The binder covers a patch of strands and loops on the pH 6 antigen of Yersinia pestis, where exposed aliphatic and aromatic side chains lie among polar and charged ones.

Target sequence: STVINSKDVSGEVTVKQGNTFHVDFAPNTGEIFAGKQPGDVTMFTLTMGDTAPHGGWRLIPTGDSKGGYMISADGDYVGLYSYMMSWVGIDNNWYINDDSPKDIKDHLYVKAGTVLKPTTYKFTGRVEEYVF

Starting minibinder, 64 residues: MKLTKEQKREIRELLKYIKNPRPRALGQALLDNMSDEDDPDGEDNDDEVKFLMSMYEMVKKKMQ

Predicted starting complex, target first:
């Protein structure tokens, strides 16, 4: 064969570390008004994920939130519920078994009919990732 | 929702394949303490059934 023309080519690609263990826990940005809630109302959002191998996640309420509560500045306790996780009563934690590399996006909410005061409510907890 | 006795037996057998002792022990404790469909006066176990069934499905998937 006969080579008519040629040109050398080169290039670089940068490979970055993928998303590893990450958690975002944030208050709901919508307005929440005092009184009896007309429906289920999100108090906090939770996003968690890991592209490394895993089997599941747990949210452990800590301090005054033990038992799955948020506490008001006035000392009142209000129970929270999760859409995605299961509450396991033996150790009083929320759990979800999921091995997907995609993020889990969840809400902690109060149920319709819950009475809220015009005050600040606080939740504290810890997220743990586990394998089987 | 409540598990049948047969479902509890199937899950208990599968728990033996979980290598991590902490989730294995939790699963066993749940099975030992939860009511089943033969106990109509027992509390509903919806969240705990969901947790156990997800554990069962994930371990079964790994065995394939």
């Amino acid at each position: 064969s006969t080579v008519i023309n040629s040109k050398d080519v080169s290039g670089e690609v940068t490979v970055k570390q993928g998303n590893t263990f990450h958690v975002d826990f944030a208050p709901n940005t919508g307005e929440i008004f005092a009184g009896k809630q007309p429906g289920d109302v999100t108090m906090f959002t939770l996003t968690m994920g890991d592209t490394a191998p895993h089997g599941g996640w747990r949210l452990i309420p800590t301090g005054d939130s033990k038992g799955g509560y948020m506490i008001s500045a006035d000392g009142d306790y209000v129970g929270l519920y999760s859409y995605m996780m299961s509450w396991v009563g033996i150790d009083n934690n929320w759990y979800i078994n999921d091995d997907s590399p995609k993020d889990i996006k969840d809400h902690l909410y109060v149920k319709a009919g819950t009475v809220l005061k015009p005050t600040t409510y606080k939740f504290t907890g810890r997220v743990e990732e586990y394998v089987f | 929702m409540k598990l049948t006795k047969e479902q509890k037996r199937e899950i208990r057998e599968l728990l033996k394949y979980i290598k991590n002792p902490r989730p294995r022990a939790l699963g066993q404790a749940l099975l030992d303490n939860m009511s089943d469909e033969d106990d109509p006066d027992g509390e509903d176990n919806d969240d705990e059934v969901k947790f156990l069934m997800s554990m069962y499905e994930m371990v079964k998937k790994k065995m394939q």

At the outset, L26 and L30 in binder helix 2 and F51 in helix 3 cover a hydrophobic patch formed by target V88, I90 and Y95. Binder I18, N20, P23, M55 and M58 gather around the target's terminal F132, while helix 3 makes polar contacts with target residues including S86, N97 and D99. All structures and changes in binding described here are computed predictions, and none has been checked by experiment.

Each mutant is made from, and compared with, the parent sequence, meaning the best design so far. Residues belong to the binder unless marked as the target's.

Problem: What do P23L and N33I in helix 2, with F51Y in helix 3, do to the starting design?

Solution: Predicted affinity is lower, so the parent sequence stays. L23 adds contact with target Y130, and position 33 remains peripheral. However, Y51 loses the packing and backbone hydrogen bond that F51 makes with target N97, and L26 leaves target I90 and Y95. The added hydroxyl may disturb the fit more than new polar contacts elsewhere can offset, though its effect is not isolated.

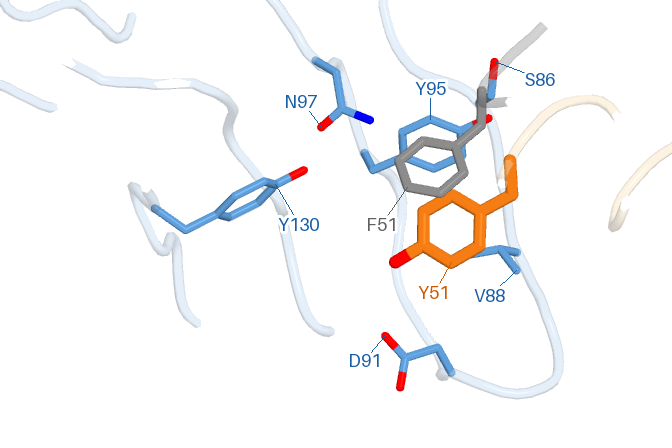
F51Y near target V88, Y95 and N97, with the old side chain gray, the new one orange and target residues blue. The close-ups each come from a single predicted structure, whose polar contacts are dashed; some don't hold up in repeat predictions, and the text doesn't count them.

Problem: How does P23I fare alongside K61R and K62R, near the end of helix 3?

Solution: Predicted binding is greatly improved, and this mutant becomes the parent sequence. I23 lies against target Y130 as well as F132, plausibly burying more aromatic surface than proline does. R61 keeps the salt bridge to target D99. Where K62 has no stable partner, R62 pairs with that same aspartate and hydrogen-bonds to the backbone of target H54. The three replacements share the credit.

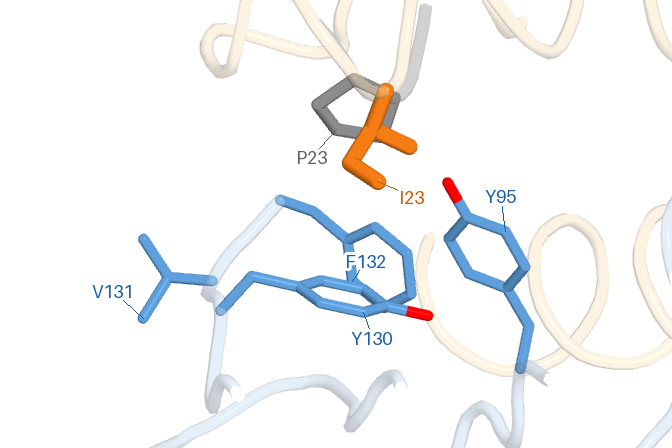
P23I beside target Y95, Y130, V131 and F132.

Problem: What follows from K19F in the loop before helix 2, together with L26F and R62N?

Solution: The set is expected to hurt badly. The mutant cannot be placed reliably on the target, so its contacts are unknown. A rigid ring may crowd the space L26 fills against target V88, I90 and Y95, and neutral asparagine cannot form a salt bridge with target D99.

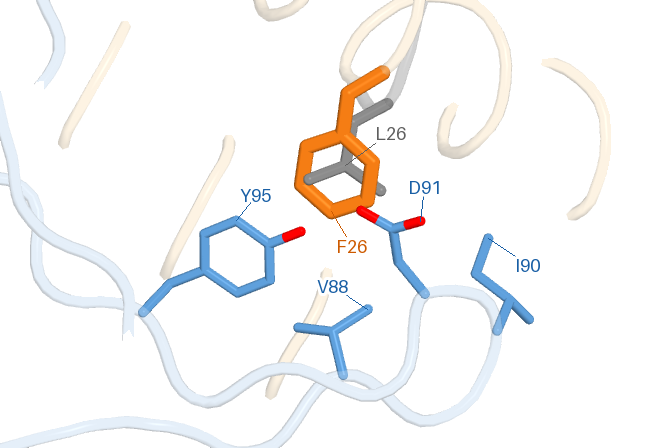
L26F with target V88, I90, D91 and Y95.

Problem: What is the effect of I18W in the loop, L26I in helix 2 and D47H in helix 3?

Solution: Predicted affinity is much lower. W18 still rests on target F132, but I26 retains only target Y95, losing V88 and I90. H47 keeps target S86 while giving up packing and a hydrogen bond at target W87. Isoleucine branches closer to the backbone than leucine, which may limit its reach across the patch.

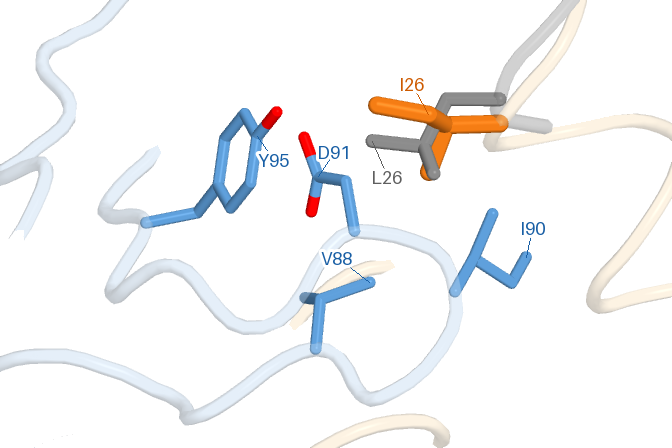
L26I with target V88, I90, D91 and Y95.

Problem: How does a mutant with N20V in the loop and R22Y and L26N in helix 2 compare?

Solution: Predicted binding is sharply reduced, with no dependable model of the complex. Valine lacks the amide through which N20 hydrogen-bonds to the backbone of target V131, tyrosine cannot reproduce the salt bridge from R22 to target E128, and N26 puts a polar group at a hydrophobic site. Any of these could contribute.

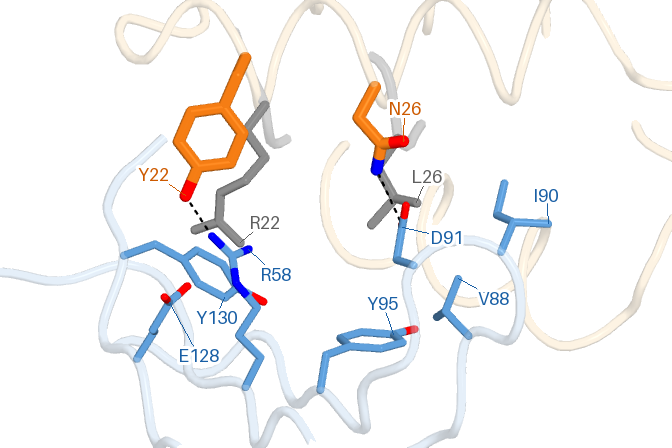
R22Y and L26N among target R58, V88, I90, Y95 and E128.

Problem: What does R22Q do alone?

Solution: Predicted binding is essentially unchanged, and the parent sequence is kept. R22 pairs with target E128 but also sits against the like-charged target R58. Glutamine instead hydrogen-bonds to that arginine, so losing an attraction may roughly cancel relieving a repulsion.

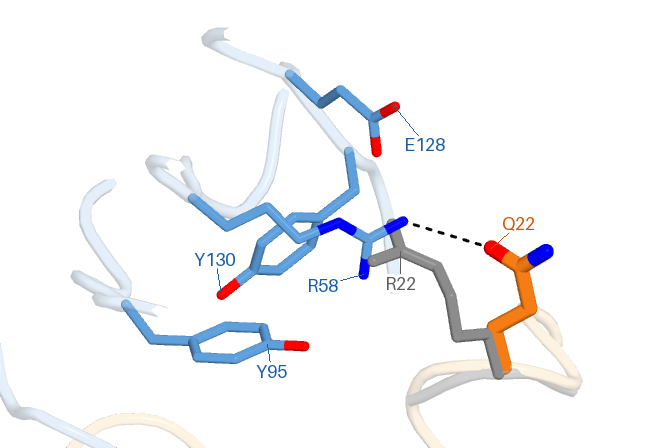
R22Q near target R58, Y95, E128 and Y130.

Problem: What happens when R22H accompanies D47N and F51S in helix 3?

Solution: Predicted affinity is far lower, and the binder's placement becomes uncertain. Small, polar serine probably cannot replace the F51 ring across target V88, Y95 and N97. The contacts of R22 with target E128 and of D47 with target W87 may also suffer.

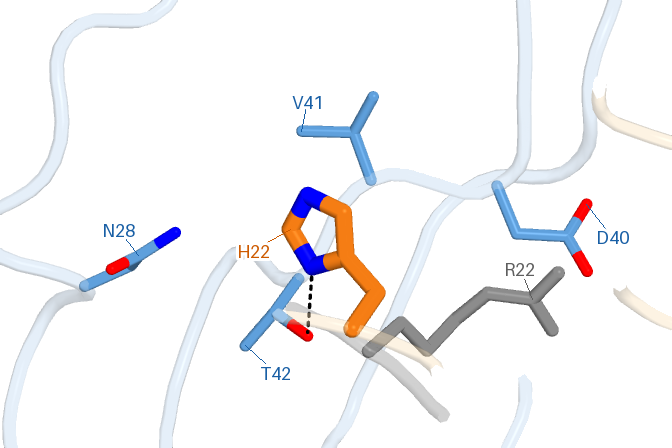
R22H, with the parent binder overlaid on the mutant, near target N28, D40, V41 and T42.

Problem: How do L26G, D47H and the helix 3 replacement V59F act together?

Solution: They are expected to hurt severely, and no trustworthy bound arrangement emerges. Glycine removes the side chain with which L26 covers the hydrophobic patch. Histidine may again disturb contact with target W87, and phenylalanine may be too large where V59 meets target F132.

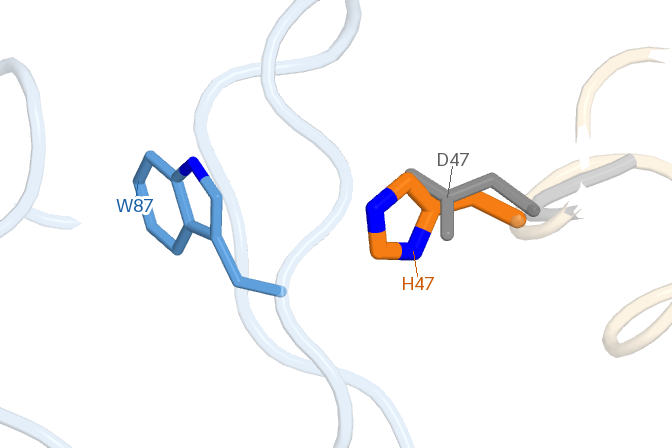
D47H beside target W87, with the parent binder overlaid on the mutant.

Problem: What comes of L30F and N33Q in helix 2, plus S54E in helix 3?

Solution: Predicted binding is greatly reduced, and the new contacts cannot be assigned. In the parent sequence, L30 lies on target V88 and I90, while S54 hydrogen-bonds to target N97. A bulky ring and a longer, charged side chain might each fit these sites poorly.

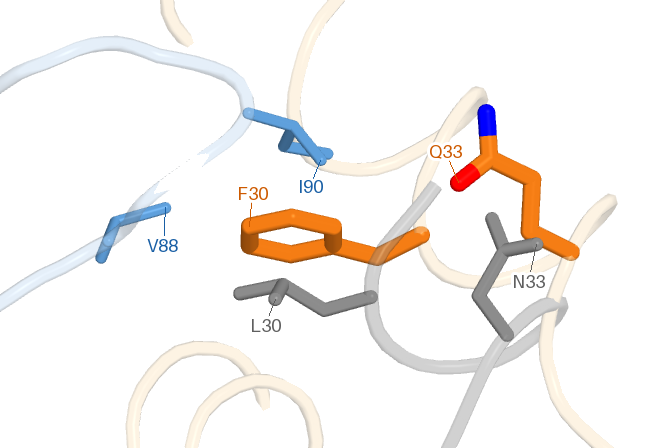
L30F and N33Q beside target V88 and I90.

Problem: Where does I23L, combined with E48D and R62K in helix 3, leave the design?

Solution: Predicted affinity is about the same, so nothing is carried forward. Leucine preserves the packing on target Y130 and F132, and either acid at position 48 only grazes the target. K62 loses the bonds to target H54 and D99 with no evident net cost, suggesting they are not essential here.

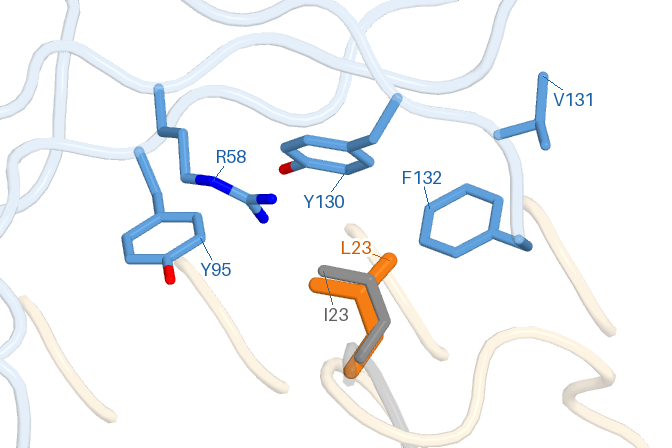
I23L near target Y95, Y130 and F132.

Problem: What do I23M, N33A and D47A produce?

Solution: Predicted binding is reduced. M23 adds contact with target Y95, while A33 gives up only a faint touch on target I90. A47 keeps its backbone hydrogen bond to target S86 but loses both packing and hydrogen bonding at target W87. K50 also loses its bond to the backbone of target M84. These losses may outweigh the added contacts.

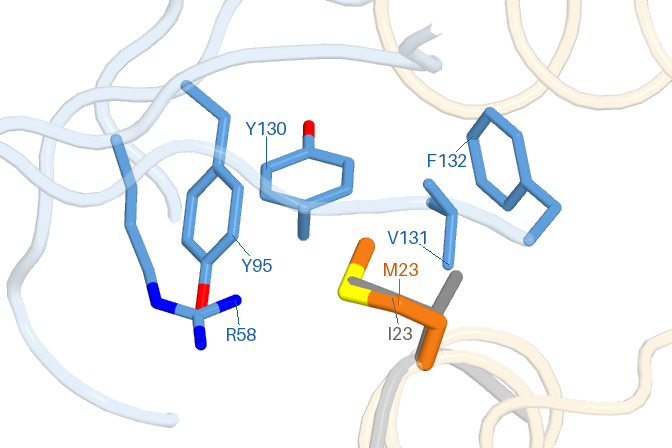
I23M near target Y95, Y130 and F132.

Problem: How does the single replacement R61H in helix 3 affect the design?

Solution: It is expected to make little difference, and R61 stays. Histidine loses the salt bridge to target D99, while K19 and N20 gain backbone hydrogen bonds to target F132. These may compensate, or R62 may suffice as a partner for the aspartate.

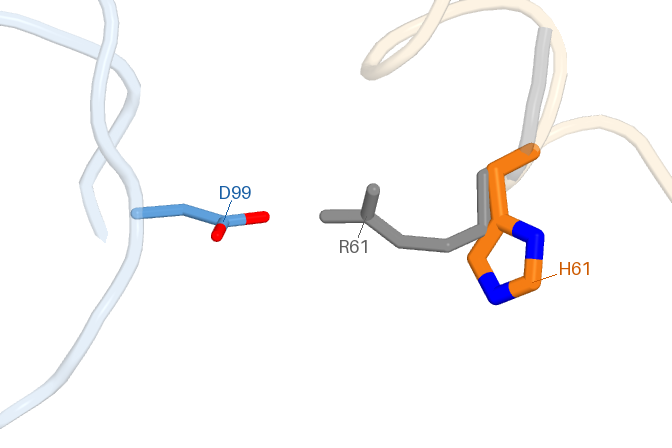
R61H beside target D99.

Problem: What does M55Y, in helix 3, do alone?

Solution: Predicted affinity is far lower, and the model no longer settles on a reliable complex. M55 nestles against target F132. Flexible methionine probably fits a space that cannot accept a rigid ring with a polar tip.

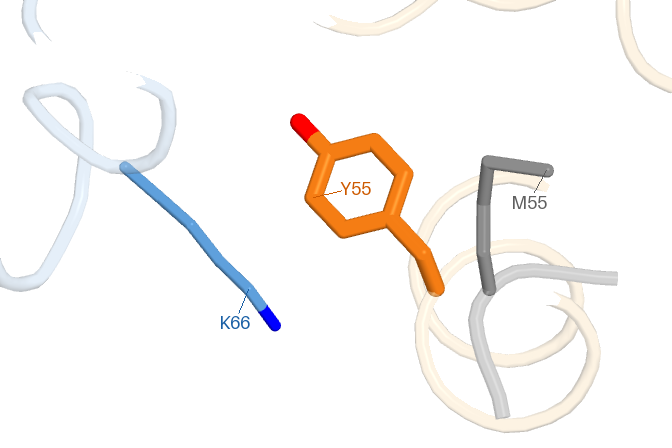
M55Y near target K66, with the parent binder overlaid on the mutant.

Problem: What does M58I, a turn farther along, do alone?

Solution: Predicted affinity is higher, and I58 enters the parent sequence. It keeps contact with target N97, D98, D99 and F132 and loses target G55. The contacts do not explain the gain, although a less flexible side chain may cost less to immobilize.

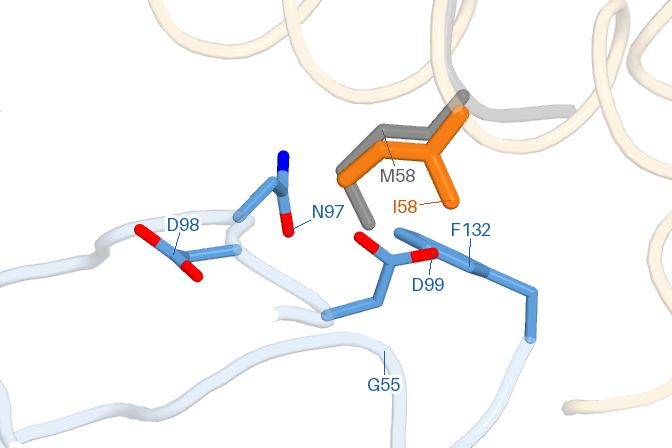
M58I among target G55, N97, D98, D99 and F132.

Problem: How do A25K and N33Q in helix 2 fare with M53L in helix 3?

Solution: Predicted binding is about unchanged, and none is retained. Positions 25 and 53 have no lasting contact with the target before or after. The longer Q33 rests more fully on target I90, without an apparent net benefit.

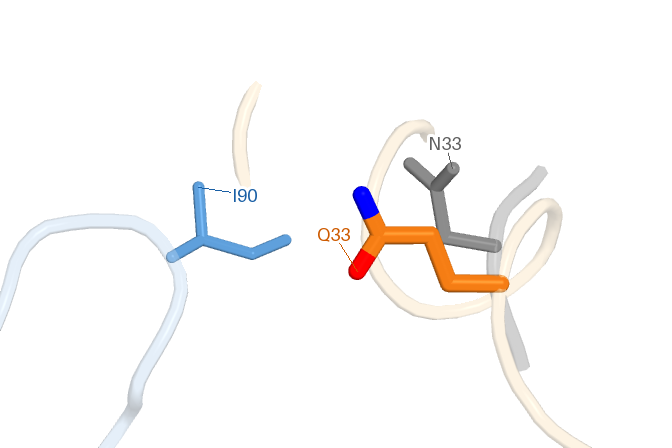
N33Q beside target I90.

Problem: What results from N20W, I23Y and I58Y?

Solution: This combination is expected to hurt greatly, and it leaves the binding mode unresolved. All three original residues touch target F132, so three larger rings may overcrowd its surroundings. The hydrogen bond from N20 to target V131 is also at risk.

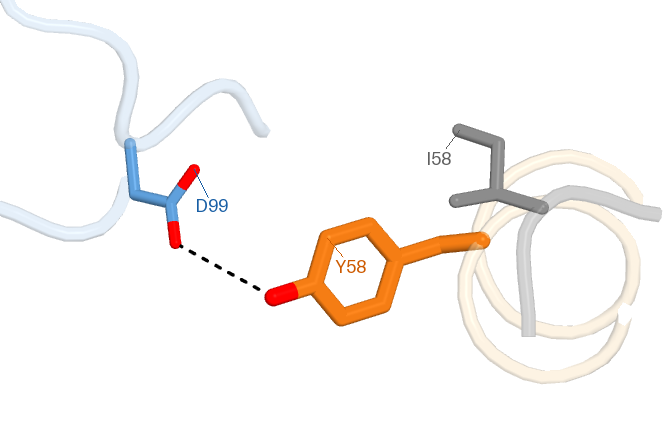
I58Y near target D99, with the parent binder overlaid on the mutant.

Problem: How does a mutant carrying I23F, D47S and I58K compare?

Solution: Predicted affinity is much lower, with no credible placement from which to read contacts. Although target D99 is nearby, lysine may be a poor substitute for the nonpolar packing of I58 against target F132. Extra bulk at position 23 and the lost carboxylate at 47 could also matter.

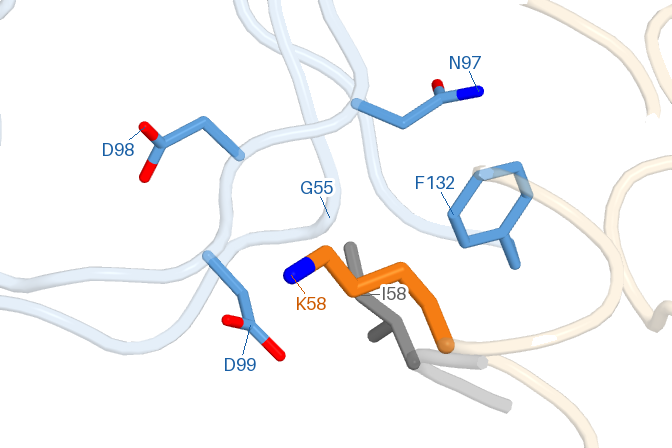
I58K among target G55, N97, D98, D99 and F132.

Problem: What is the effect of R22E, A25E and L30V, all in helix 2?

Solution: Predicted binding is improved, and all three join the parent sequence. E22 forms a salt bridge with target R58, in place of arginine's mix of repulsion there and attraction to target E128. E25 has no stable partner. The smaller V30 only brushes target V88 and I90, while A29 and N33 now settle on that isoleucine. Charge matching is a plausible explanation, but it is not separated from this repacking.

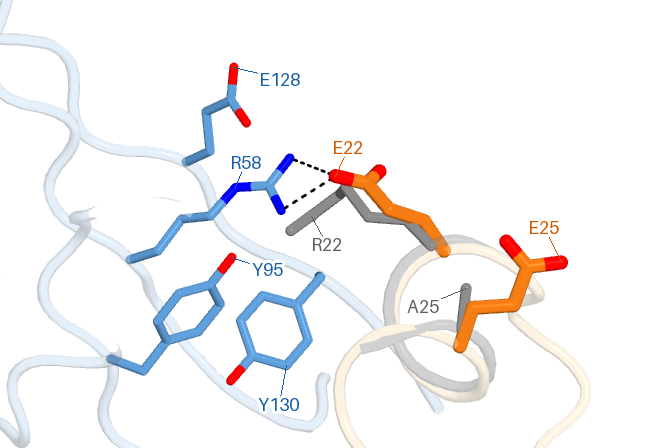
R22E and A25E near target R58, Y95, E128 and Y130.

Problem: What happens with L26I, D47S and R62K together?

Solution: Predicted affinity is lower. I26 loses target I90 and keeps Y95, again suggesting that leucine's shape suits the patch. S47 preserves the hydrogen bonds to target S86 and W87 but no longer packs against the latter. K62 touches target D99 without the salt bridge, and the bond to target H54 disappears. Their separate costs are unknown.

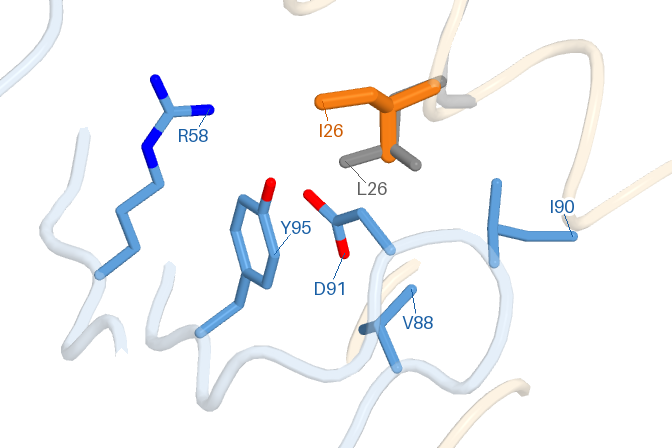
L26I near target V88, I90 and Y95.

The best design overall carries R22E, P23I, A25E, L30V, M58I, K61R and K62R, and its predicted affinity is far higher than that of the start.

Final sequence: MKLTKEQKREIRELLKYIKNPEIRELGQAVLDNMSDEDDPDGEDNDDEVKFLMSMYEIVKRRMQ

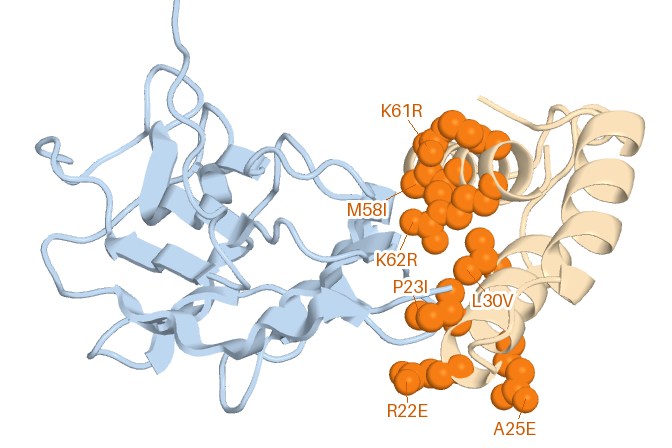
The final complex, with the target pale blue, the binder pale orange and side chains that differ from the start as orange spheres.

The predictions favor closely fitted nonpolar side chains at two sites. Over target V88, I90 and Y95, they favor L26 and F51. Around target F132, they favor I18, M55, I58 and V59, with isoleucine or perhaps leucine at 23 reaching target Y130 too. The preferences for isoleucine over methionine at 58, and methionine over tyrosine at 55, rest on single replacements and are the clearest.

Around this core, the favored design pairs D47 with target S86 and W87, N20 with the backbone of target V131, and S54 with target N97. It also matches charges, placing an acid at 22 opposite target R58 and arginines at 61 and 62 near target D99, although either arginine appears replaceable.

The predictions argue against adding aromatic bulk at either hydrophobic site, putting polar or very small residues into the core, or giving up D47. Every mutant that alters L26, D47 or F51 has reduced predicted binding, though always in company with other replacements.